Side-chain edits in a nanobody directed at a Zn-ribbon-containing protein

A largely helical surface that mixes charged, polar and greasy side chains poses a double problem: a binder must cover the nonpolar parts closely while leaving the polar groups with partners or with access to water. The site examined here was of this kind and belonged to a Zn-ribbon-containing, possibly RNA-binding protein from Lunatimonas lonarensis. All structures and binding effects described below were computed, and none was measured.

Target sequence, which may be a single domain of the protein: MQWQQKDSSRKRDTAPLKDVFDELLEAYRIKDRYNERKVVAEWESLMGKTVASRTSSISVKNRILYIRLSSGAIKKELMMHKSKVMDLIAEKYGDQVIKDIVFL

Starting nanobody (VHH) sequence: QVQLVESGGGLVQPGGSLRLSCAASGFTFSDAEMNWYRQVPGQGLEWVTSILTLDITFYADSVKGRFTVSRDNPKSTVSLQMNSLKPEDTGVYYCMANRLEDPGIEHWGQGTQVTVSS

A model of the two together, with the target as the first chain:
């Protein structure tokens, strides 16, 4: 019988549960960092022309979005509605991408 | 085909009020930033106000506190309530849309005349 296997020592070649969990965590971190860069790259399609055309610089460091606006009036209004901007970013990119916005 | 049609302009005395309306069709209205511009005779276009898809509003300093922009997404309309009108508010008022999917493209209405005269 070709199918007779006496080999009770047949190993299951599975990664330890910790190693699989660690790989999943790293994949999520890479995805979050990729989406972090998309917030910057897609700023105009996210916030529209009025905000984007008056954004003189935009960057992310340590999950904080730094926005410099060339209009004090627009800056003040966005600061008053920071939670709406945060919700929009979380809805499109995930809630682990940006943890805060700083208006410069 | 994108269309914007302004209405509600007219003649009003200083201190009076007008409400402008802009009816939009041919695009997903809720995905567009809506803007009001005005043209004073002999001058270029002046930005008046914008309302984002988030309902966040911005105003030129010359109209802040007197004008209120609003949108009604189910009706595909944006409105401009103009209070405490002054002769310097006289001009042709234009509605303009920027769709988020193509924000470099400006869609303009034909304009409505507002005249503030004593």
């Amino acid at each position: 019988m070709q199918w007779q296997q006496k080999d009770s020592s047949r190993k299951r070649d599975t990664a330890p549960l910790k190693d699989v969990f660690d790989e999943l965590l790293e994949a999520y971190r890479i995805k979050d960092r990729y989406n972090e860069r998309k917030v910057v790259a897609e700023w105009e399609s996210l916030m529209g022309k009025t905000v984007a055309s008056r954004t003189s610089s935009i960057s992310v460091k340590n999950r904080i979005l730094y926005i410099r606006l060339s209009s004090g009036a627009i800056k003040k209004e966005l600061m008053m509605h920071k939670s709406k901007v945060m919700d929009l970013i979380a809805e499109k990119y995930g809630d682990q991408v940006i943890k805060d916005i700083v208006f410069l | 085909q994108v269309q914007l049609v302004e209405s509600g302009g007219g003649l009003v005395q200083p201190g009076g009020s007008l409400r402008l309306s802009c009816a939009a069709s041919g695009f997903t209205f809720s995905d567009a930033e809506m803007n009001w511009y005005r043209q004073v005779p002999g001058q270029g276009l002046e930005w008046v106000t914008s309302i984002l898809t988030l309902d966040i509003t911005f105003y030129a300093d010359s109209v802040k506190g007197r004008f209120t922009v609003s949108r009604d997404n189910p009706k595909s309309t944006v409105s401009l309530q103009m209070n405490s009108l002054k002769p310097e508010d006289t001009g042709v008022y234009y509605c303009m849309a920027n769709r988020l999917e193509d924000p470099g493209i400006e869609h303009w209405g034909q304009g409505t005349q507002v005249t503030v005269s004593s």

Residues were numbered sequentially along each chain, without an antibody numbering scheme. A script chose the edits, all in the binder, and each mutant was made from and compared with the best design so far, called the template.

In the starting model, binder E33 in CDR1 hydrogen-bonded to the backbone of target K49 and T50, and to T50 itself. From CDR2, S50 also bonded to target T50, L54 lay against target K84 and L88, I56 met target H81, and F58 rested on target T50, V51, I74, E77 and L78. From CDR3, N98 touched target K49 and P103 touched target E44.

With L52G+L54G in place, predicted binding was about the same as for the template, which was retained. Binder L52 had only grazed target M47 and V51, and glycine made no lasting contact there. G54 barely reached target K84, giving up the leucine's packing on K84 and L88 and its backbone hydrogen bond to K84. Meanwhile, binder E33 gained contact with target G48, and framework W47 with target T50 and R54. These gains may have offset the losses.

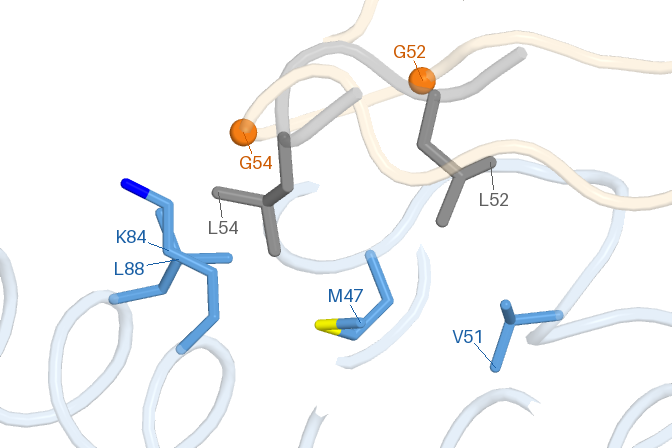
L52G+L54G is shown with target M47, V51, K84 and L88, with old side chains in gray, new ones in orange and target residues in blue. The close-ups each come from a single predicted structure, whose polar contacts are dashed; the text follows the consensus of the predictions, so the two can differ.

L54K was, by prediction, a large impairment. The leucine's contacts with target K84 and L88 gave way to a model in which the binder could not be placed reliably. Lysine would bring a positive charge next to target K84 and a polar tip near L88. Since glycine had been tolerated here in a double mutant, an unwelcome charge seemed a likelier cause than the loss of leucine alone.

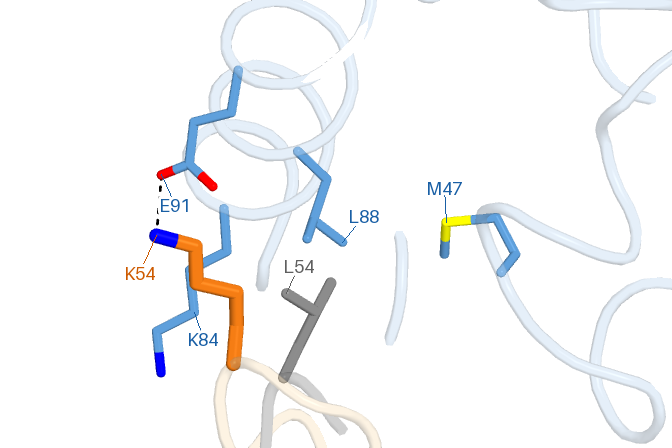
L54K is shown with target M47, K84, L88 and E91.

Predicted affinity for the F58L+E106I mutant went down, and its position on the target was uncertain. Binder F58 had spread its ring over a mostly nonpolar patch that included target V51, I74 and L78, which the smaller leucine would probably cover less well. E106, in CDR3, had lightly touched target K49, and isoleucine removed a charge complementary to that lysine. Either edit could have been responsible.

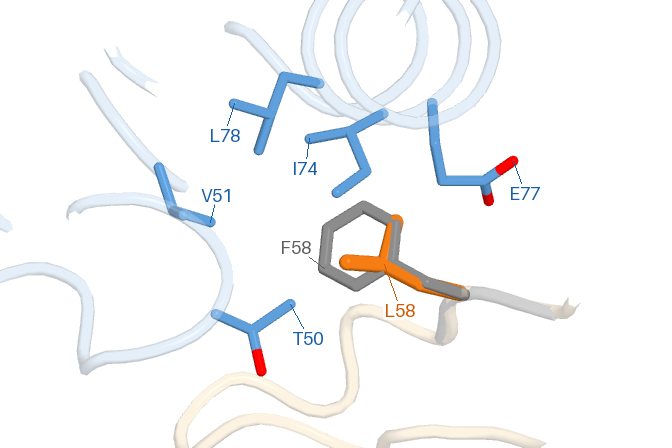
F58L, laid onto the earlier design's pose, is shown with target T50, V51, I74, E77 and L78.

With S50G+T57L in place, modelled binding was weaker than for the template, and no dependable binding geometry emerged. Glycine lacked the hydroxyl with which binder S50 could bond to target T50. The other CDR2 edit put a greasy side chain where T57 had skimmed the acidic target E77. Both changes plausibly worsened the polar match, but their effects were not separated.

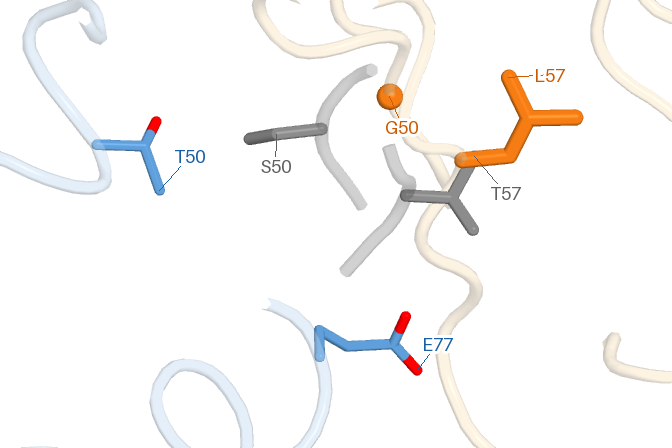
S50G+T57L is shown with target T50 and E77.

L52M was a large predicted improvement and became the template. Where leucine had only brushed target M47 and V51, methionine packed against M47. Its longer, unbranched and flexible side chain presumably reached a surface that leucine could not fit closely. Binder E33 also gained contact with target G48, and binder W47 with target T50 and R54. Those additions had appeared in the double glycine mutant without a net benefit, which pointed to the methionine's own packing as the likely difference.

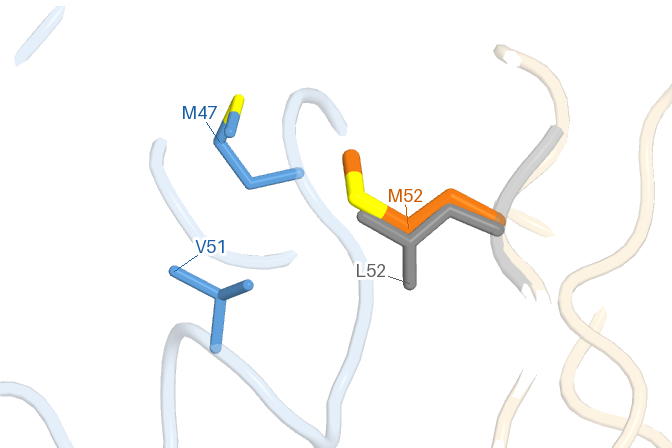
L52M is shown with target M47 and V51.

Predicted affinity for the E33D+L54Q mutant fell sharply, and the model settled on no trustworthy arrangement. Binder E33 had lain against target G48 and T50 while hydrogen-bonding to T50 and the backbone of K49 and T50. Aspartate has the same charge but is one methylene shorter, and may have failed to reach these partners. Glutamine at binder position 54 also placed a polar amide where leucine had met target K84 and L88, so the loss could not be assigned to E33D alone.

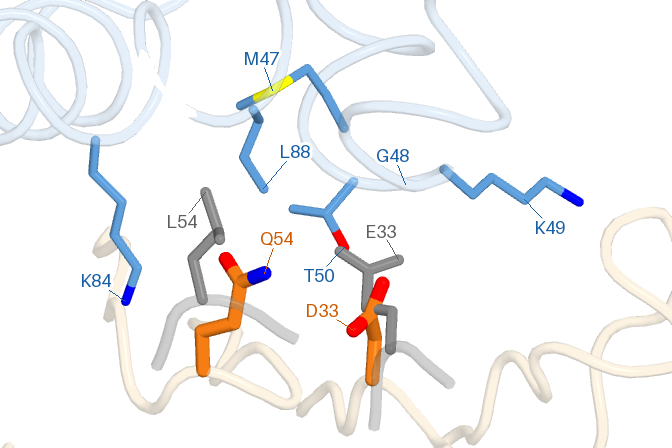
E33D+L54Q is shown with target M47, G48, K49, T50, K84 and L88.

With I56P+N98K in place, binding was expected to be far weaker than for the template. Binder I56 had rested on target H81 and K84, and N98 on target K49, but the mutant's contacts could not be established. Proline restricts the backbone and could have distorted CDR2, while lysine at position 98 would set a positive charge beside target K49. Either might have sufficed.

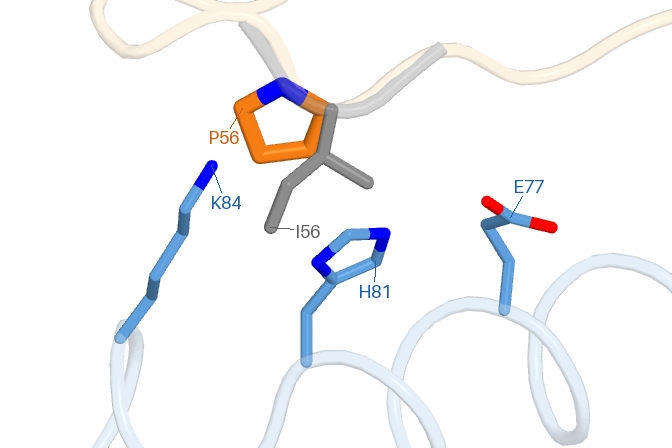
I56P, laid onto the earlier design's pose, is shown with target E77, H81 and K84.

I56L+F58L was a severe impairment in the prediction, again without a credible bound orientation. Both CDR2 positions stayed hydrophobic, but the branch point moved in the side chain facing target H81 and K84, and the ring over target V51, I74 and L78 disappeared. Together with the earlier F58L-containing mutant, this suggested that shape mattered here as well as hydrophobicity, although F58L was never tested alone.

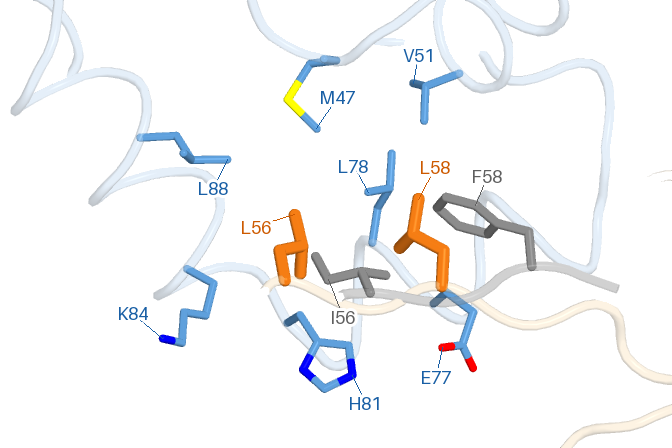
I56L+F58L is shown with target M47, V51, E77, L78, H81, K84 and L88.

Predicted affinity for the N98Q+G104S mutant went up, and both CDR3 edits were carried into the template. Binder N98 had simply leaned on target K49. Glutamine, longer by one methylene, kept that contact and added hydrogen bonds to target E44 and the K49 backbone, as suits an amide able both to donate and to accept. Neither glycine nor serine at position 104 held a steady contact with the target. Q98 was thus the more evident source of the gain, though an effect of S104 on the loop remained possible.

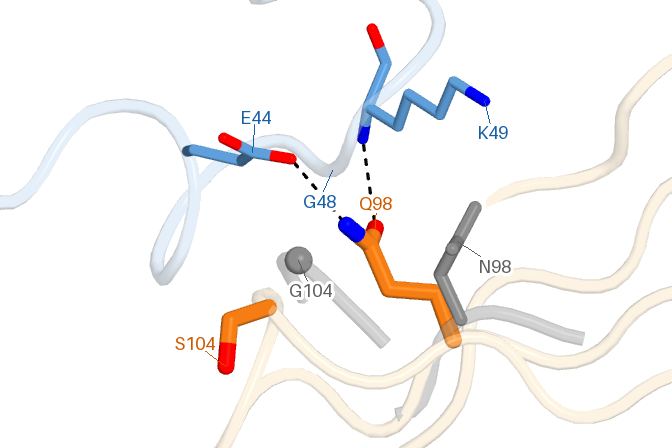
N98Q+G104S is shown with target E44, G48 and K49.

With Q98Y+E106Q in place, computed binding was much weaker than for the template. Tyrosine still hydrogen-bonded to target E44 and packed against E44, G48 and K49, but it lost the bond to the K49 backbone. Binder E106 had formed a salt bridge with target K49 in this template, whereas neutral Q106 hardly touched it. Binder P103 also lost contact with target S45. The added aromatic packing apparently could not make up for the weakened polar interactions around K49.

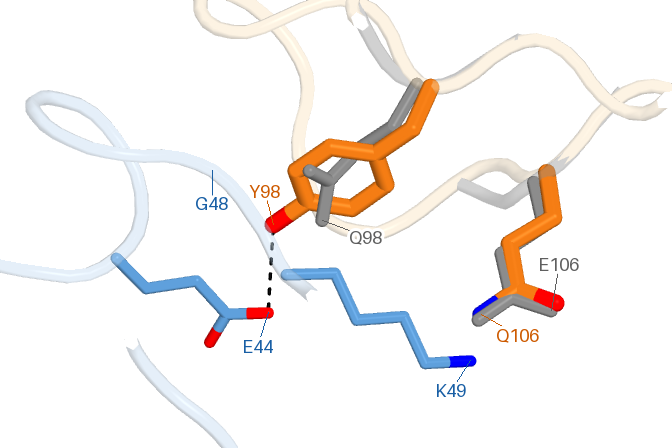
Q98Y+E106Q is shown with target E44, G48 and K49.

F58Y was predicted to be a major impairment. A single added hydroxyl left the binder without a well-defined placement, where phenylalanine had fitted against target T50, V51, I74, E77 and L78. The hydroxyl may have crowded the patch or been buried without a partner. With the leucine mutants, this implied a preference for a ring of phenylalanine's size and nonpolar character.

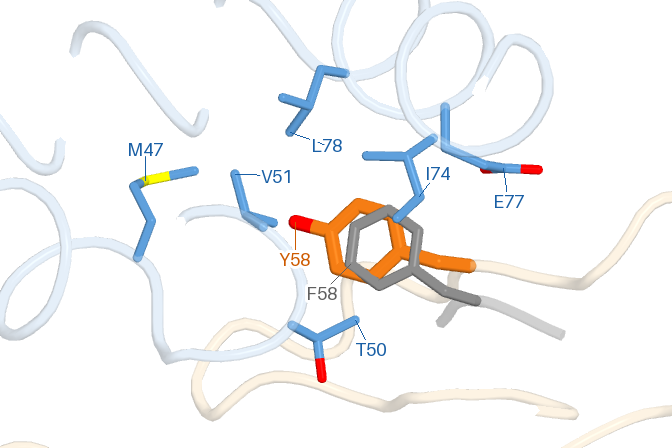
F58Y is shown with target M47, T50, V51, I74, E77 and L78.

Predicted affinity for the S50N mutant dropped steeply. Like serine, the asparagine hydrogen-bonded to target T50 and packed against it, so the damage showed elsewhere. Binder W47 lost target T50, F58 lost target L78, and Q98 lost its bond to target E44. The larger side chain probably wedged the surfaces apart, so that keeping the local bond came at the expense of the surrounding fit.

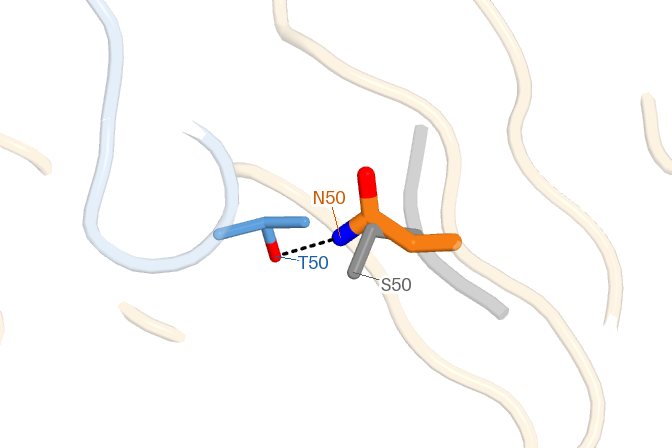
S50N is shown with target T50.

With M52N+Q98N in place, predicted binding was weaker than for the template. N52 exchanged the methionine's packing on target M47 for a hydrogen bond to that residue's backbone. N98 still touched target K49 but no longer bonded to its backbone or to E44. Binder W47 lost target R54 and P103 lost target S45, while binder E33, L54 and L100 gained packing on target T50, M47 and S45, respectively. The new contacts seemed a poor substitute for those made by the longer side chains.

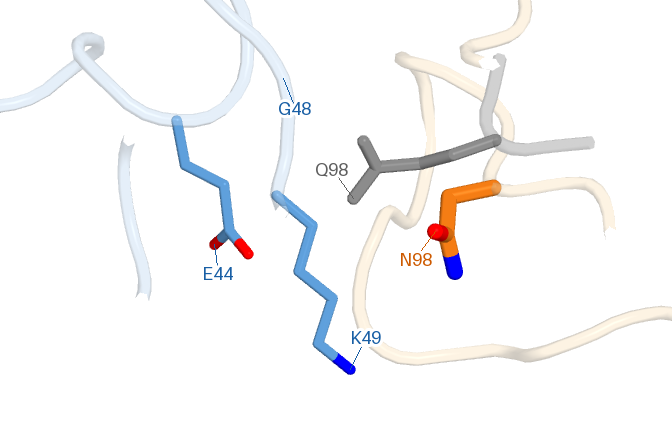
Q98N is shown with target E44, G48 and K49.

L54I+I105E was a predicted improvement, and the pair entered the template. Isoleucine preserved the packing on target K84 and L88, although the backbone hydrogen bond to K84 was gone. Position 105, in CDR3, made no persistent target contact before or after the edit. The contacts therefore did not explain the gain, and neither edit could be credited separately.

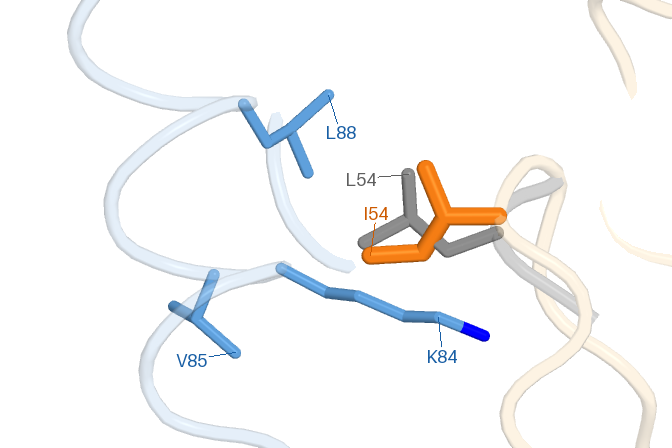
L54I is shown with target K84, V85 and L88.

Predicted affinity for the I54D+M96Q mutant went down greatly, with no convincing bound structure. Binder I54 had packed on target K84 and L88, while M96 in CDR3 had only a marginal contact with target K49. Aspartate might seem a natural partner for K84, but it would also put a charge against L88. M96Q could have contributed, yet the result matched those of the mutants carrying lysine or glutamine at position 54.

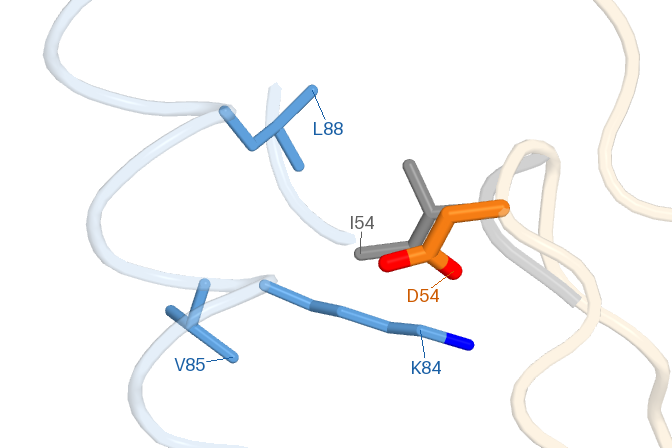
I54D, laid onto the earlier design's pose, is shown with target K84, V85 and L88.

With L100T+P103D in place, modelled binding was far weaker than for the template. In CDR3, T100 kept the leucine's contact with target S45 and added a hydrogen bond to its backbone. D103, however, had no stable contact where proline had lain on target E44 and S45. Binder Q98 lost its bond to the target K49 backbone and W47 lost target R54, although I56 gained target L78. Repulsion from target E44, or loss of proline's rigidity, may have displaced the loop.

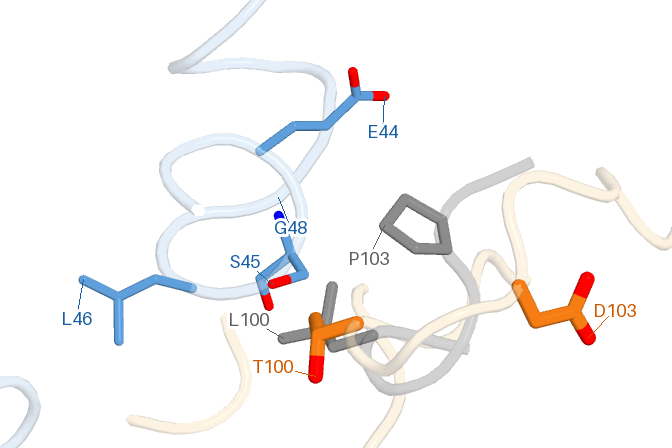
L100T+P103D is shown with target E44, S45, L46 and G48.

The best design overall carried L52M+L54I+N98Q+G104S+I105E. Its predicted binding was far better than that of the starting nanobody, and its interface was modelled with confidence.

Final sequence: QVQLVESGGGLVQPGGSLRLSCAASGFTFSDAEMNWYRQVPGQGLEWVTSIMTIDITFYADSVKGRFTVSRDNPKSTVSLQMNSLKPEDTGVYYCMAQRLEDPSEEHWGQGTQVTVSS

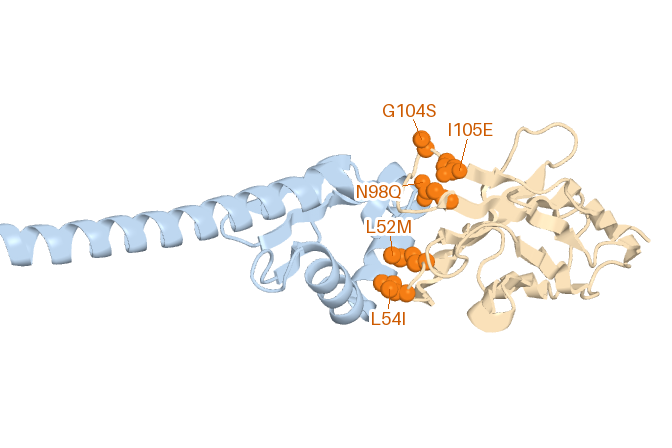
The whole final complex is shown with the target in pale blue, the binder in pale orange and the side chains that differ from the start as orange spheres.

Taken together, the predictions favored close nonpolar packing from CDR2: methionine at binder position 52 against target M47, phenylalanine at 58 over target V51, I74 and L78, isoleucine at 56 by target H81 and K84, and isoleucine or leucine at 54 against target K84 and L88. Around target T50, they favored retaining binder E33 and the small S50, supported in the final model by a hydrogen bond from N35 and packing from W47. In CDR3, they favored a glutamine at 98 long enough to link target E44 with the K49 backbone, an acid at 106 for target K49, and L100 and P103 against target S45.

The predictions disfavored charged or polar side chains at binder position 54, a hydroxyl on the ring at 58 and extra bulk at 50. With less certainty, because the edits came in pairs, they also argued against removing the ring at 58 or the hydroxyl at 50, shortening 33 or 98, neutralizing 106, and replacing I56 or P103. An added hydrogen bond tended to accompany better predicted binding only when the surrounding fit was preserved.